Biochemist: The target, from an Escherichia coli two-component sensor kinase, is: MSKALAVGRSPQDIAATSEQFIASTFHARSQVLLPDDNGKLQPLTHPQGMTPWDDAIAQWSFDKGLPAGAGTDTLPGVPYQILPLKSGEKTYGLVVVEPGNLRQLMIPEQQRLLETFTLLVANALERLTLTASEEQARMASEREQIRNACWRRFRMIYALRSRCCSVRQKS

The starting minibinder is: SDEEEERELRRLARLFGKYMAFIILNAGDPERQLNIIRERLSGFPPRHVERFVEELRREIERLRRERRRQ

This is the structural model for those sequences.
């Protein structure tokens, strides 16, 4: 099991590792939410064993980079915290944390440890996002170069054999 | 209380160090991430925080070796 954690480098691997750490460290269920291409948090399904949260408030928390739920002015009465995974000015995801004992989680030292961890998770997601963007740009440039090379070769072949058209497959 | 906090930090570093080290490794620049931890945990006794950071550093190096071999 621990070797699988060392090998994975996807945002989903980061999410799963974070959820395991939170479960073990804070005795809490949690769900990491990540934005799709439109900036909408996924998944929309809520895990069994967690109090359903307000999807609109979760999306608001992500969009604004502000916490919600227990300990905040936004949904203070719920048994969970909604925490943006924020690095600098940008939010890369969200985590909803529902502890078995809310009073224990709300102890300042526990909050500092949780906030420290969410920052490290945000930094990891930031790096994966930047790396993916760099790779996407390089692959797009490479595809454009291949396309142009193929087109130039096609034009040359077509020009040399324009008068001789041999069609092997007419059907 | 201070001794209890030290024991808890050492336990966390040993028991869950793999998860934390995995996150730090994926965040990049592990010394920068370890400094963030030092700053955020500055309310704990410095010697306990340094032990926590040192155990994390050892686990990060272990994960790096496993990634190179895989």
């Amino acid at each position: 099991m621990s070797k699988a954690l060392a090998v994975g480098r996807s945002p989903q691997d980061i999410a799963a590792t974070s959820e395991q750490f939170i479960a073990s460290t804070f005795h809490a269920r949690s769900q990491v939410l990540l934005p799709d291409d439109n900036g909408k948090l996924q998944p929309l399904t809520h895990p069994q064993g967690m109090t359903p949260w307000d999807d609109a408030i979760a999306q608001w928390s992500f969009d604004k980079g502000l916490p919600a739920g227990a300990g905040t002015d936004t949904l203070p009465g719920v048994p969970y915290q909604i925490l943006p995974l924020k690095s600098g000015e940008k939010t890369y995801g969200l985590v909803v944390v529902e502890p078995g004992n809310l009073r224990q989680l709300m102890i300042p030292e526990q909050q500092r440890l949780l906030e420290t961890f969410t920052l490290l998770v945000a930094n990891a997601l930031e790096r994966l996002t930047l790396t993916a963007s760099e790779e996407q740009a390089r692959m797009a440039s490479e595809r454009e170069q291949i396309r142009n090379a193929c087109w130039r070769r096609f034009r040359m072949i077509y020009a040399l054999r324009s008068r001789c058209c041999s069609v092997r497959q007419k059907s | 209380s201070d001794e209890e906090e030290e024991r808890e930090l050492r336990r966390l570093a040993r028991l869950f160090g793999k998860y934390m080290a995995f996150i730090i490794l994926n965040a990049g620049d592990p010394e920068r991430q370890l400094n963030i931890i030092r700053e955020r945990l500055s309310g704990f006794p410095p010697r306990h925080v340094e032990r926590f950071v040192e155990e994390l550093r050892r686990e990060i190096e272990r994960l790096r070796r496993e990634r190179r071999r895989q």

Where do they meet?

Structural biologist: On a mostly helical target surface, where hydrophobic Ile14, Phe21, Phe117 and Leu120 lie among polar residues such as Thr17, Thr116 and Asn123. All structures and binding outcomes here are computed, not measured.

Biochemist: The first trial changes binder glutamine 33 to phenylalanine. In helix 2, Gln33 touches target Leu120 and hydrogen-bonds to Asn123. What's the predicted outcome?

Structural biologist: A large reduction, with no reliable pose. Phenylalanine cannot make that hydrogen bond, and its ring may be too bulky.

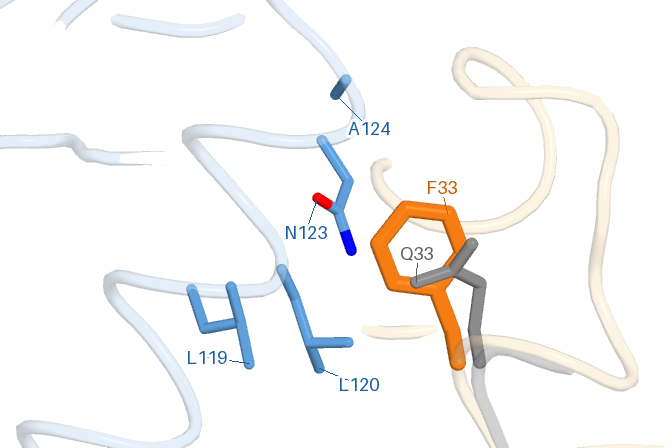
Glutamine 33 to phenylalanine, overlaid on the earlier pose near target Leu120 and Asn123, with the old side chain gray, the new orange and the target blue. These views use one predicted model apiece and draw its polar contacts as dashes; the text follows the consensus of the predictions, so the two can differ.

Biochemist: Binder Ala27 in helix 1 meets target Asn123 and Ala124, while Arg40 in helix 2 meets Thr116. With alanine 27 to histidine and arginine 40 to glutamine, would predicted binding suffer?

Structural biologist: Yes, severely, and the placement becomes uncertain. Histidine may crowd a tight spot, but either change could be responsible.

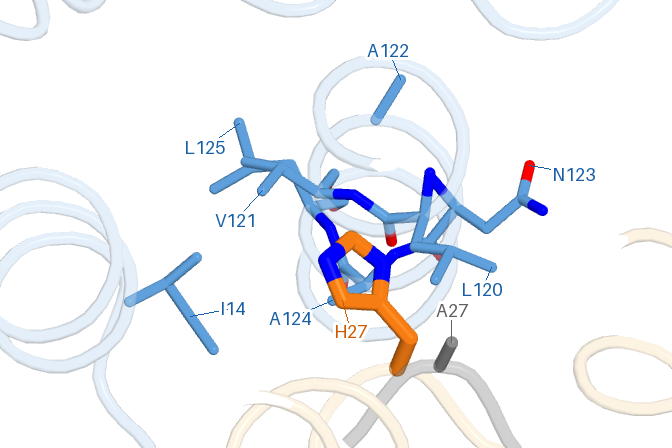
Alanine 27 to histidine, overlaid near target Asn123 and Ala124.

Biochemist: Next come methionine 20 to leucine and arginine 64 to glutamate. Binder Met20 contacts target Phe21, Phe117 and Leu120; Arg64 has no steady partner. Is this variant expected to bind worse?

Structural biologist: No, better, and it becomes the baseline. Leu20 keeps both target phenylalanines but loses Leu120, and binder Ile23 loses Phe117. Glu64 makes no steady contact. Less flexible leucine may suit the aromatic patch, though the credit cannot be divided.

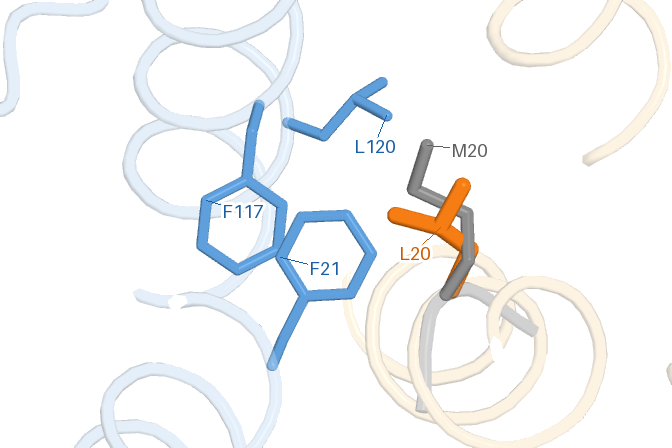
Methionine 20 to leucine beside target Phe21, Phe117 and Leu120.

Biochemist: Binder Leu20 now lies against those phenylalanines, and Arg67 in helix 3 sits near the like charge of target Arg127. What's predicted for leucine 20 to glutamine with arginine 67 to lysine?

Structural biologist: A steep reduction, without a trustworthy pose. Lysine keeps the charge, so a polar amide in the hydrophobic patch is the likelier cause.

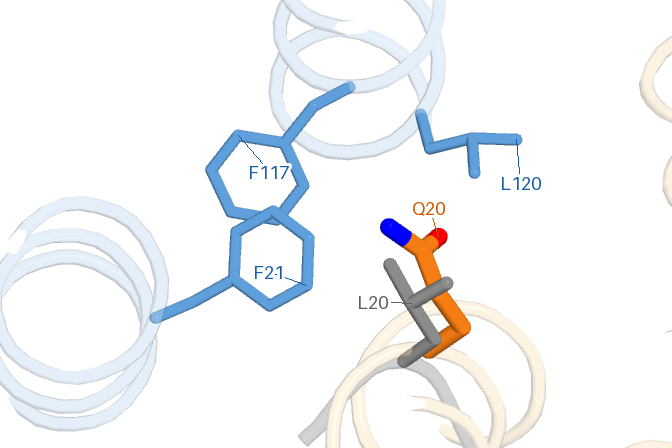
Leucine 20 to glutamine, overlaid near target Phe21 and Phe117.

Biochemist: Binder Ile23 touches target Ile14, Thr17, Leu120 and Val121. If isoleucine 23 to valine joined leucine 20 to methionine at the aromatic patch, would modelled binding suffer?

Structural biologist: Yes, it would. Met20 regains target Leu120, and Val23 gains Phe117 but loses Ile14 and Thr17. Shorter valine may fail to span the site, although the methionine could also contribute.

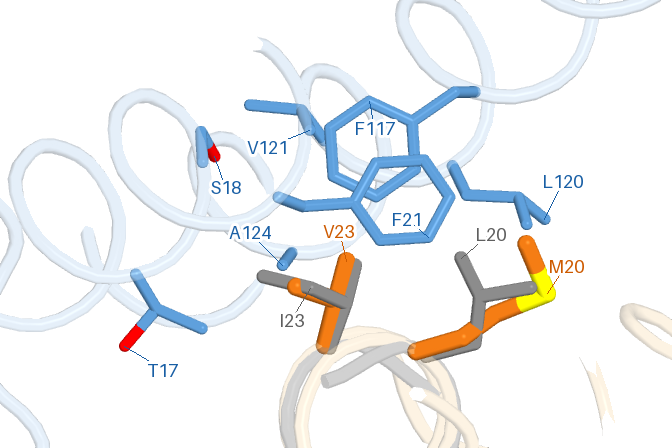
Isoleucine 23 to valine and leucine 20 to methionine, with target Thr17, Phe21, Phe117 and Leu120.

Biochemist: Binder Phe22 in helix 1 covers target Leu5, Gly8, Asp13, Ile14 and Thr17. Is the phenylalanine 22 to tryptophan variant predicted to bind worse?

Structural biologist: No, about equally, so phenylalanine stays. Tryptophan keeps target Asp13, Ile14 and Thr17 while losing Leu5 and Gly8. The larger ring apparently fits without adding anything.

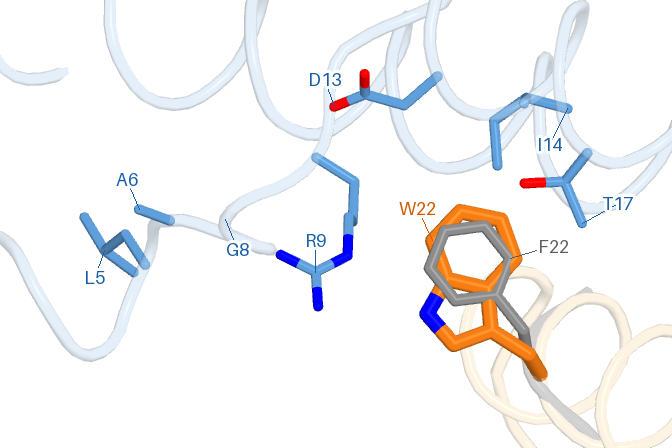
Phenylalanine 22 to tryptophan beside target Asp13, Ile14 and Thr17.

Biochemist: What's the computed outcome of isoleucine 23 to leucine with asparagine 26 to arginine? Both original residues touch target Ile14, and Ile23 also reaches Thr17, Leu120 and Val121.

Structural biologist: A major reduction, with no dependable pose. Leucine branches differently, and arginine adds bulk and positive charge near target Arg9. Either could disturb the fit.

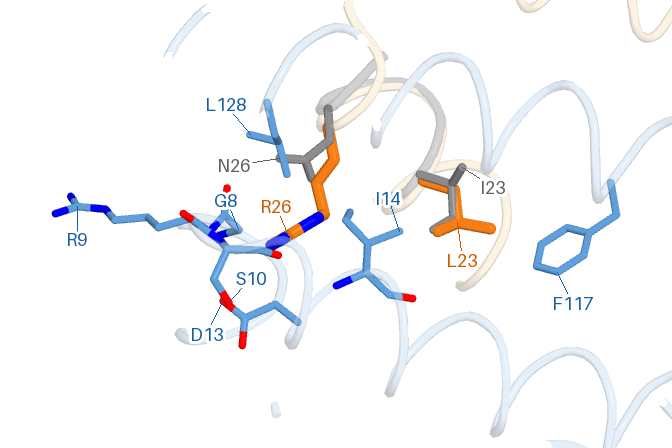
Asparagine 26 to arginine and isoleucine 23 to leucine, overlaid near target Arg9, Ile14 and Phe117.

Biochemist: Binder Ile60 in helix 3 has no lasting target contact. With isoleucine 60 to valine, would predicted binding suffer?

Structural biologist: No, it would hold steady, and the baseline stands. The pose shifts, but valine also stays clear of the target, probably explaining the tolerance.

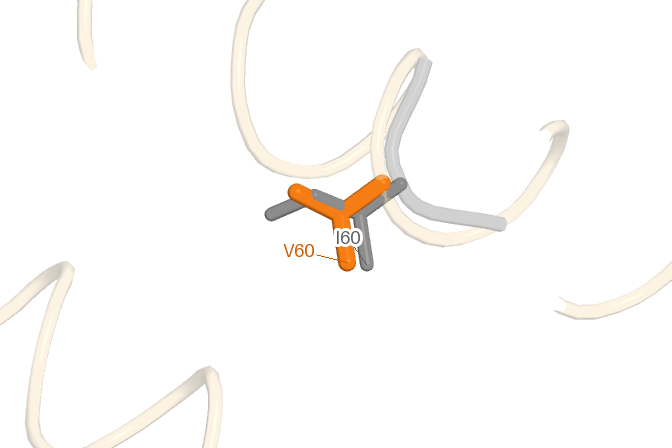
Isoleucine 60 to valine, with no target residue close enough to draw.

Biochemist: Binder Tyr19 rests on target Thr17, Gln20 and Phe21, and Arg40 on Thr116. Is tyrosine 19 to phenylalanine with arginine 40 to leucine expected to bind worse?

Structural biologist: Yes, far worse, and no clear pose emerges. Both changes remove polar groups near polar target residues, which might matter at either position.

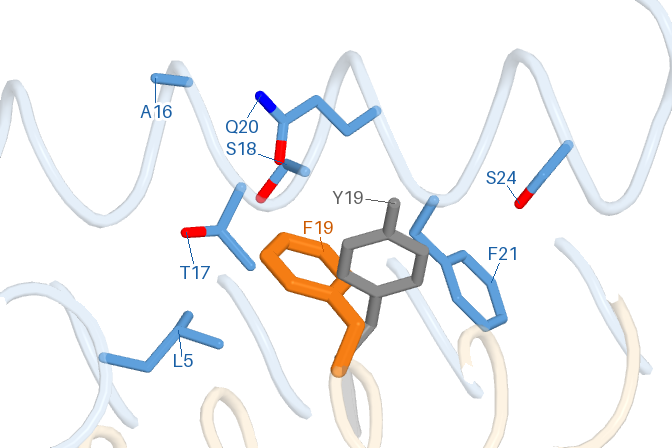
Tyrosine 19 to phenylalanine, overlaid near target Thr17, Gln20 and Phe21.

Biochemist: Binder Ile24 in helix 1 only grazes target Leu120. What's the predicted outcome of isoleucine 24 to leucine?

Structural biologist: A large reduction, even though leucine settles against target Leu120. The contacts don't explain it.

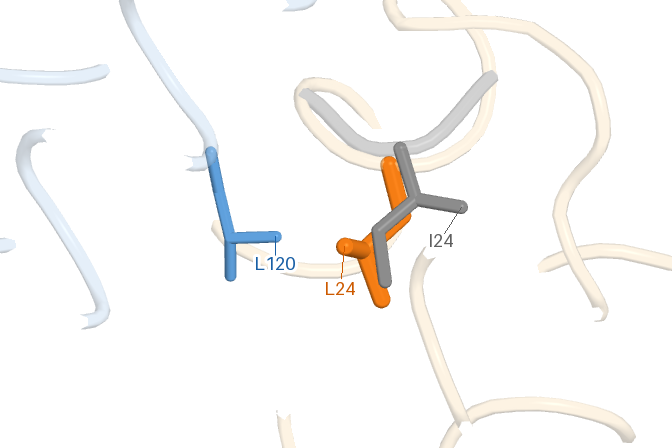
Isoleucine 24 to leucine beside target Leu120.

Biochemist: If phenylalanine 22 to histidine replaced the ring covering target Asp13, Ile14, Thr17 and the nearby loop, would computed binding suffer?

Structural biologist: Yes, badly, leaving the pose unresolved. Since tryptophan is tolerated, this position seems to need a large hydrophobic ring, and histidine is smaller and more polar.

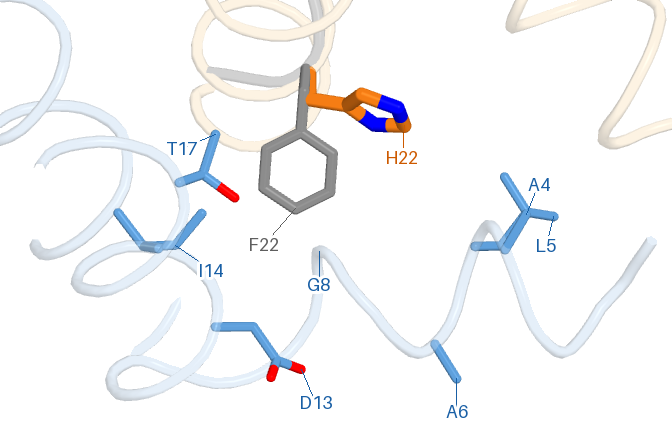
Phenylalanine 22 to histidine near target Asp13, Ile14 and Thr17.

Biochemist: Binder Phe16 in helix 1 leans on target Phe21 and Thr25. Is the phenylalanine 16 to glutamine variant predicted to bind worse?

Structural biologist: No, better, giving a new baseline. Glutamine still touches target Phe21 and now hydrogen-bonds to Thr25. An amide probably suits this polar border of the hydrophobic patch.

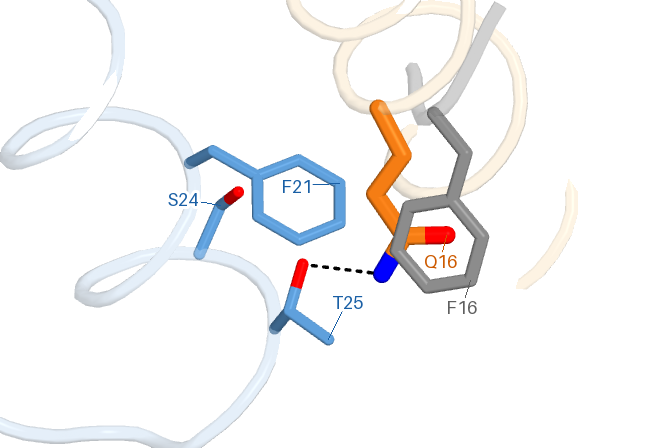
Phenylalanine 16 to glutamine beside target Phe21, Ser24 and Thr25.

Biochemist: What's the modelled outcome of arginine 40 to glutamine alone, where the arginine lies against target Thr116?

Structural biologist: A sharp reduction. The pose moves, Gln40 merely brushes target Arg112, Thr116 and Ile146, and binder Phe44 loses Leu113. Arginine's reach may help seat helix 2. This change could by itself account for the earlier loss alongside histidine 27.

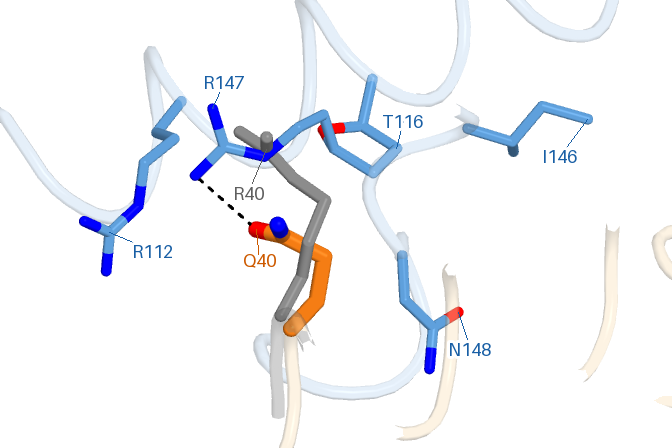
Arginine 40 to glutamine near target Arg112, Thr116 and Ile146, with the old binder laid onto the new pose.

Biochemist: Binder Tyr19 meets target Thr17, Gln20 and Phe21, while Ala27 meets Asn123 and Ala124. With tyrosine 19 to phenylalanine and alanine 27 to leucine, would predicted binding suffer?

Structural biologist: Yes, greatly, with no credible pose. The lost hydroxyl or crowding at position 27 could be responsible, but neither is tested alone.

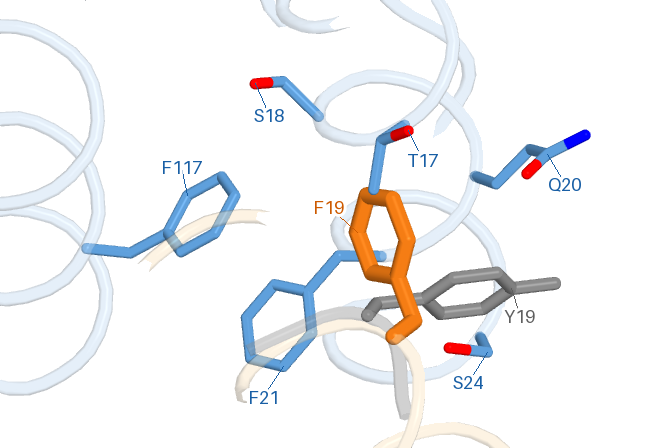
Tyrosine 19 to phenylalanine, overlaid near target Thr17, Gln20 and Phe21.

Biochemist: In this baseline, binder Arg67 touches target Arg9, another positive charge. Is the arginine 67 to isoleucine variant expected to bind worse?

Structural biologist: No, better, and it is carried forward. Ile67 contacts target Val7, plausibly replacing repulsion with hydrophobic packing. The pose shifts too: binder Ile24 gains Leu120 and Phe52 gains Phe117, while Ile23 loses Ile14. The hydrogen bonds from binder Gln16 to Thr25 and from binder Leu25's backbone to Arg127 disappear, so the gain may not be purely local.

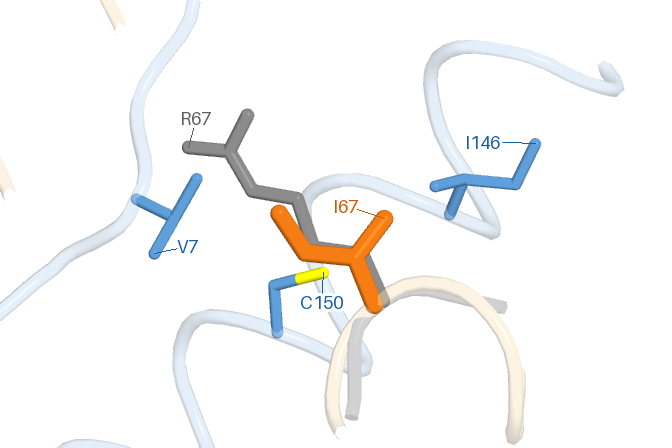
Arginine 67 to isoleucine near target Val7, with the old binder laid onto the new pose.

Biochemist: Binder Gln33 hydrogen-bonds to target Asn123, while Arg51 has no steady partner. What's predicted for glutamine 33 to glycine with arginine 51 to leucine?

Structural biologist: A large reduction, with no convincing pose. Like phenylalanine, glycine forfeits that bond, and it may loosen the helix. Leu51 could contribute as well.

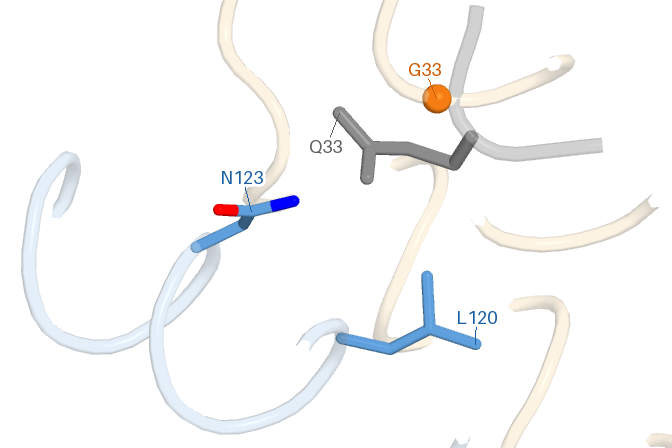
Glutamine 33 to glycine, overlaid near target Leu120 and Asn123.

Biochemist: Binder Glu3 makes no steady contact; Asn26 touches target Ile14 and hydrogen-bonds to Arg127 through backbone. With glutamate 3 to glycine and asparagine 26 to aspartate, would computed binding suffer?

Structural biologist: Yes, heavily. Asp26 keeps those contacts and adds a salt bridge to target Arg9, but the pose shifts and binder Phe22 leaves Asp13, Ile14 and Thr17 for Tyr158. That lost packing may outweigh the bridge. Gly3 makes no steady contact but could weaken helix 1.

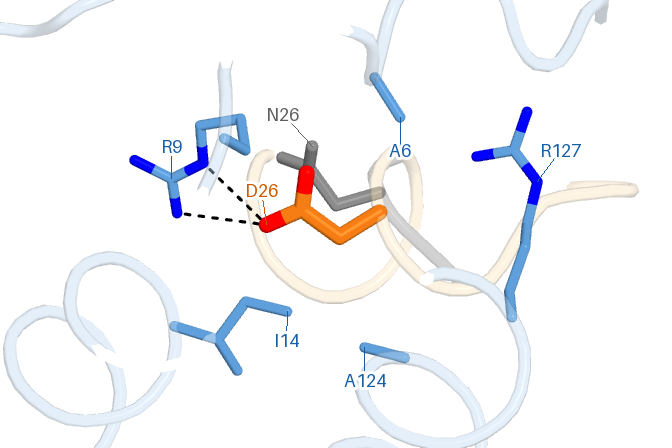
Asparagine 26 to aspartate near target Arg9, Ile14 and Arg127, with the old binder laid onto the new pose.

Biochemist: Binder Arg40 now spans target Thr116 and Leu119. On this baseline, is the arginine 40 to glutamine variant predicted to bind worse?

Structural biologist: Yes, much worse. Gln40 keeps only Thr116, the pose moves, and binder Phe52 loses target Phe117. Binder Gln16 regains its bond to Thr25 and Ile23 gains Ile14 and Phe117, apparently without compensating. Again, arginine's length seems useful.

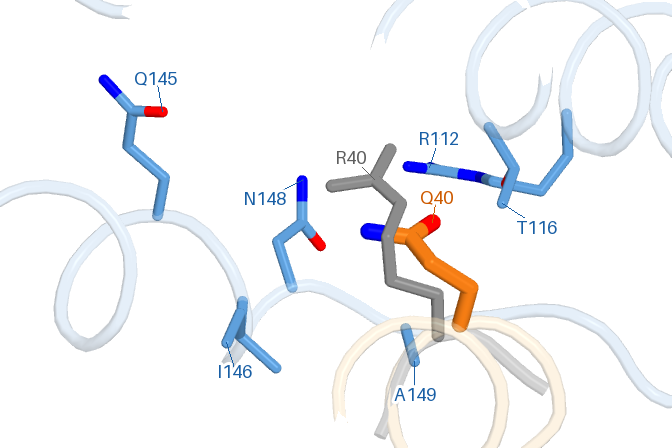
Arginine 40 to glutamine near target Arg112 and Thr116, with the old binder laid onto the new pose.

Biochemist: Which design comes out best?

Structural biologist: The one combining phenylalanine 16 to glutamine, methionine 20 to leucine, arginine 64 to glutamate and arginine 67 to isoleucine. It is predicted to bind far better than the start, with a confidently modelled interface. Its sequence is: SDEEEERELRRLARLQGKYLAFIILNAGDPERQLNIIRERLSGFPPRHVERFVEELRREIERLEREIRRQ

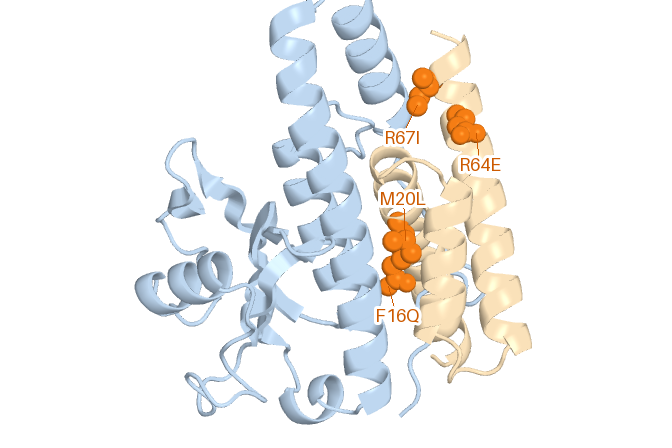
The final complex, with the target pale blue, the binder pale orange and the changed side chains as orange spheres.

Biochemist: So what does this target want from a binder?

Structural biologist: The predictions favor a hydrophobic center on helix 1: Leu20 against target Phe21 and Phe117, Ile23 against Leu120 and Val121, Ile24 against Leu120, and a large hydrophobic ring at 22 over Ile14 and Thr17. Binder Ile37, Leu41, Phe44 and Phe52 add packing, though none is varied.

Around that, they favor Gln16, which finally hydrogen-bonds to target Ser24's backbone, Gln33 bonding to Asn123, long Arg40 across Thr116 and Leu119, and hydrophobic Ile67 by Val7. Binder Tyr19, Asn26 and small Ala27 seem worth keeping, though that evidence comes only from paired changes.

They disfavor polar side chains at binder positions 20 and 22, leucine at 24, shortening Arg40, losing the amide at 33, and arginine at 67 beside target Arg9. A new contact, even a salt bridge, is no guarantee of better predicted binding.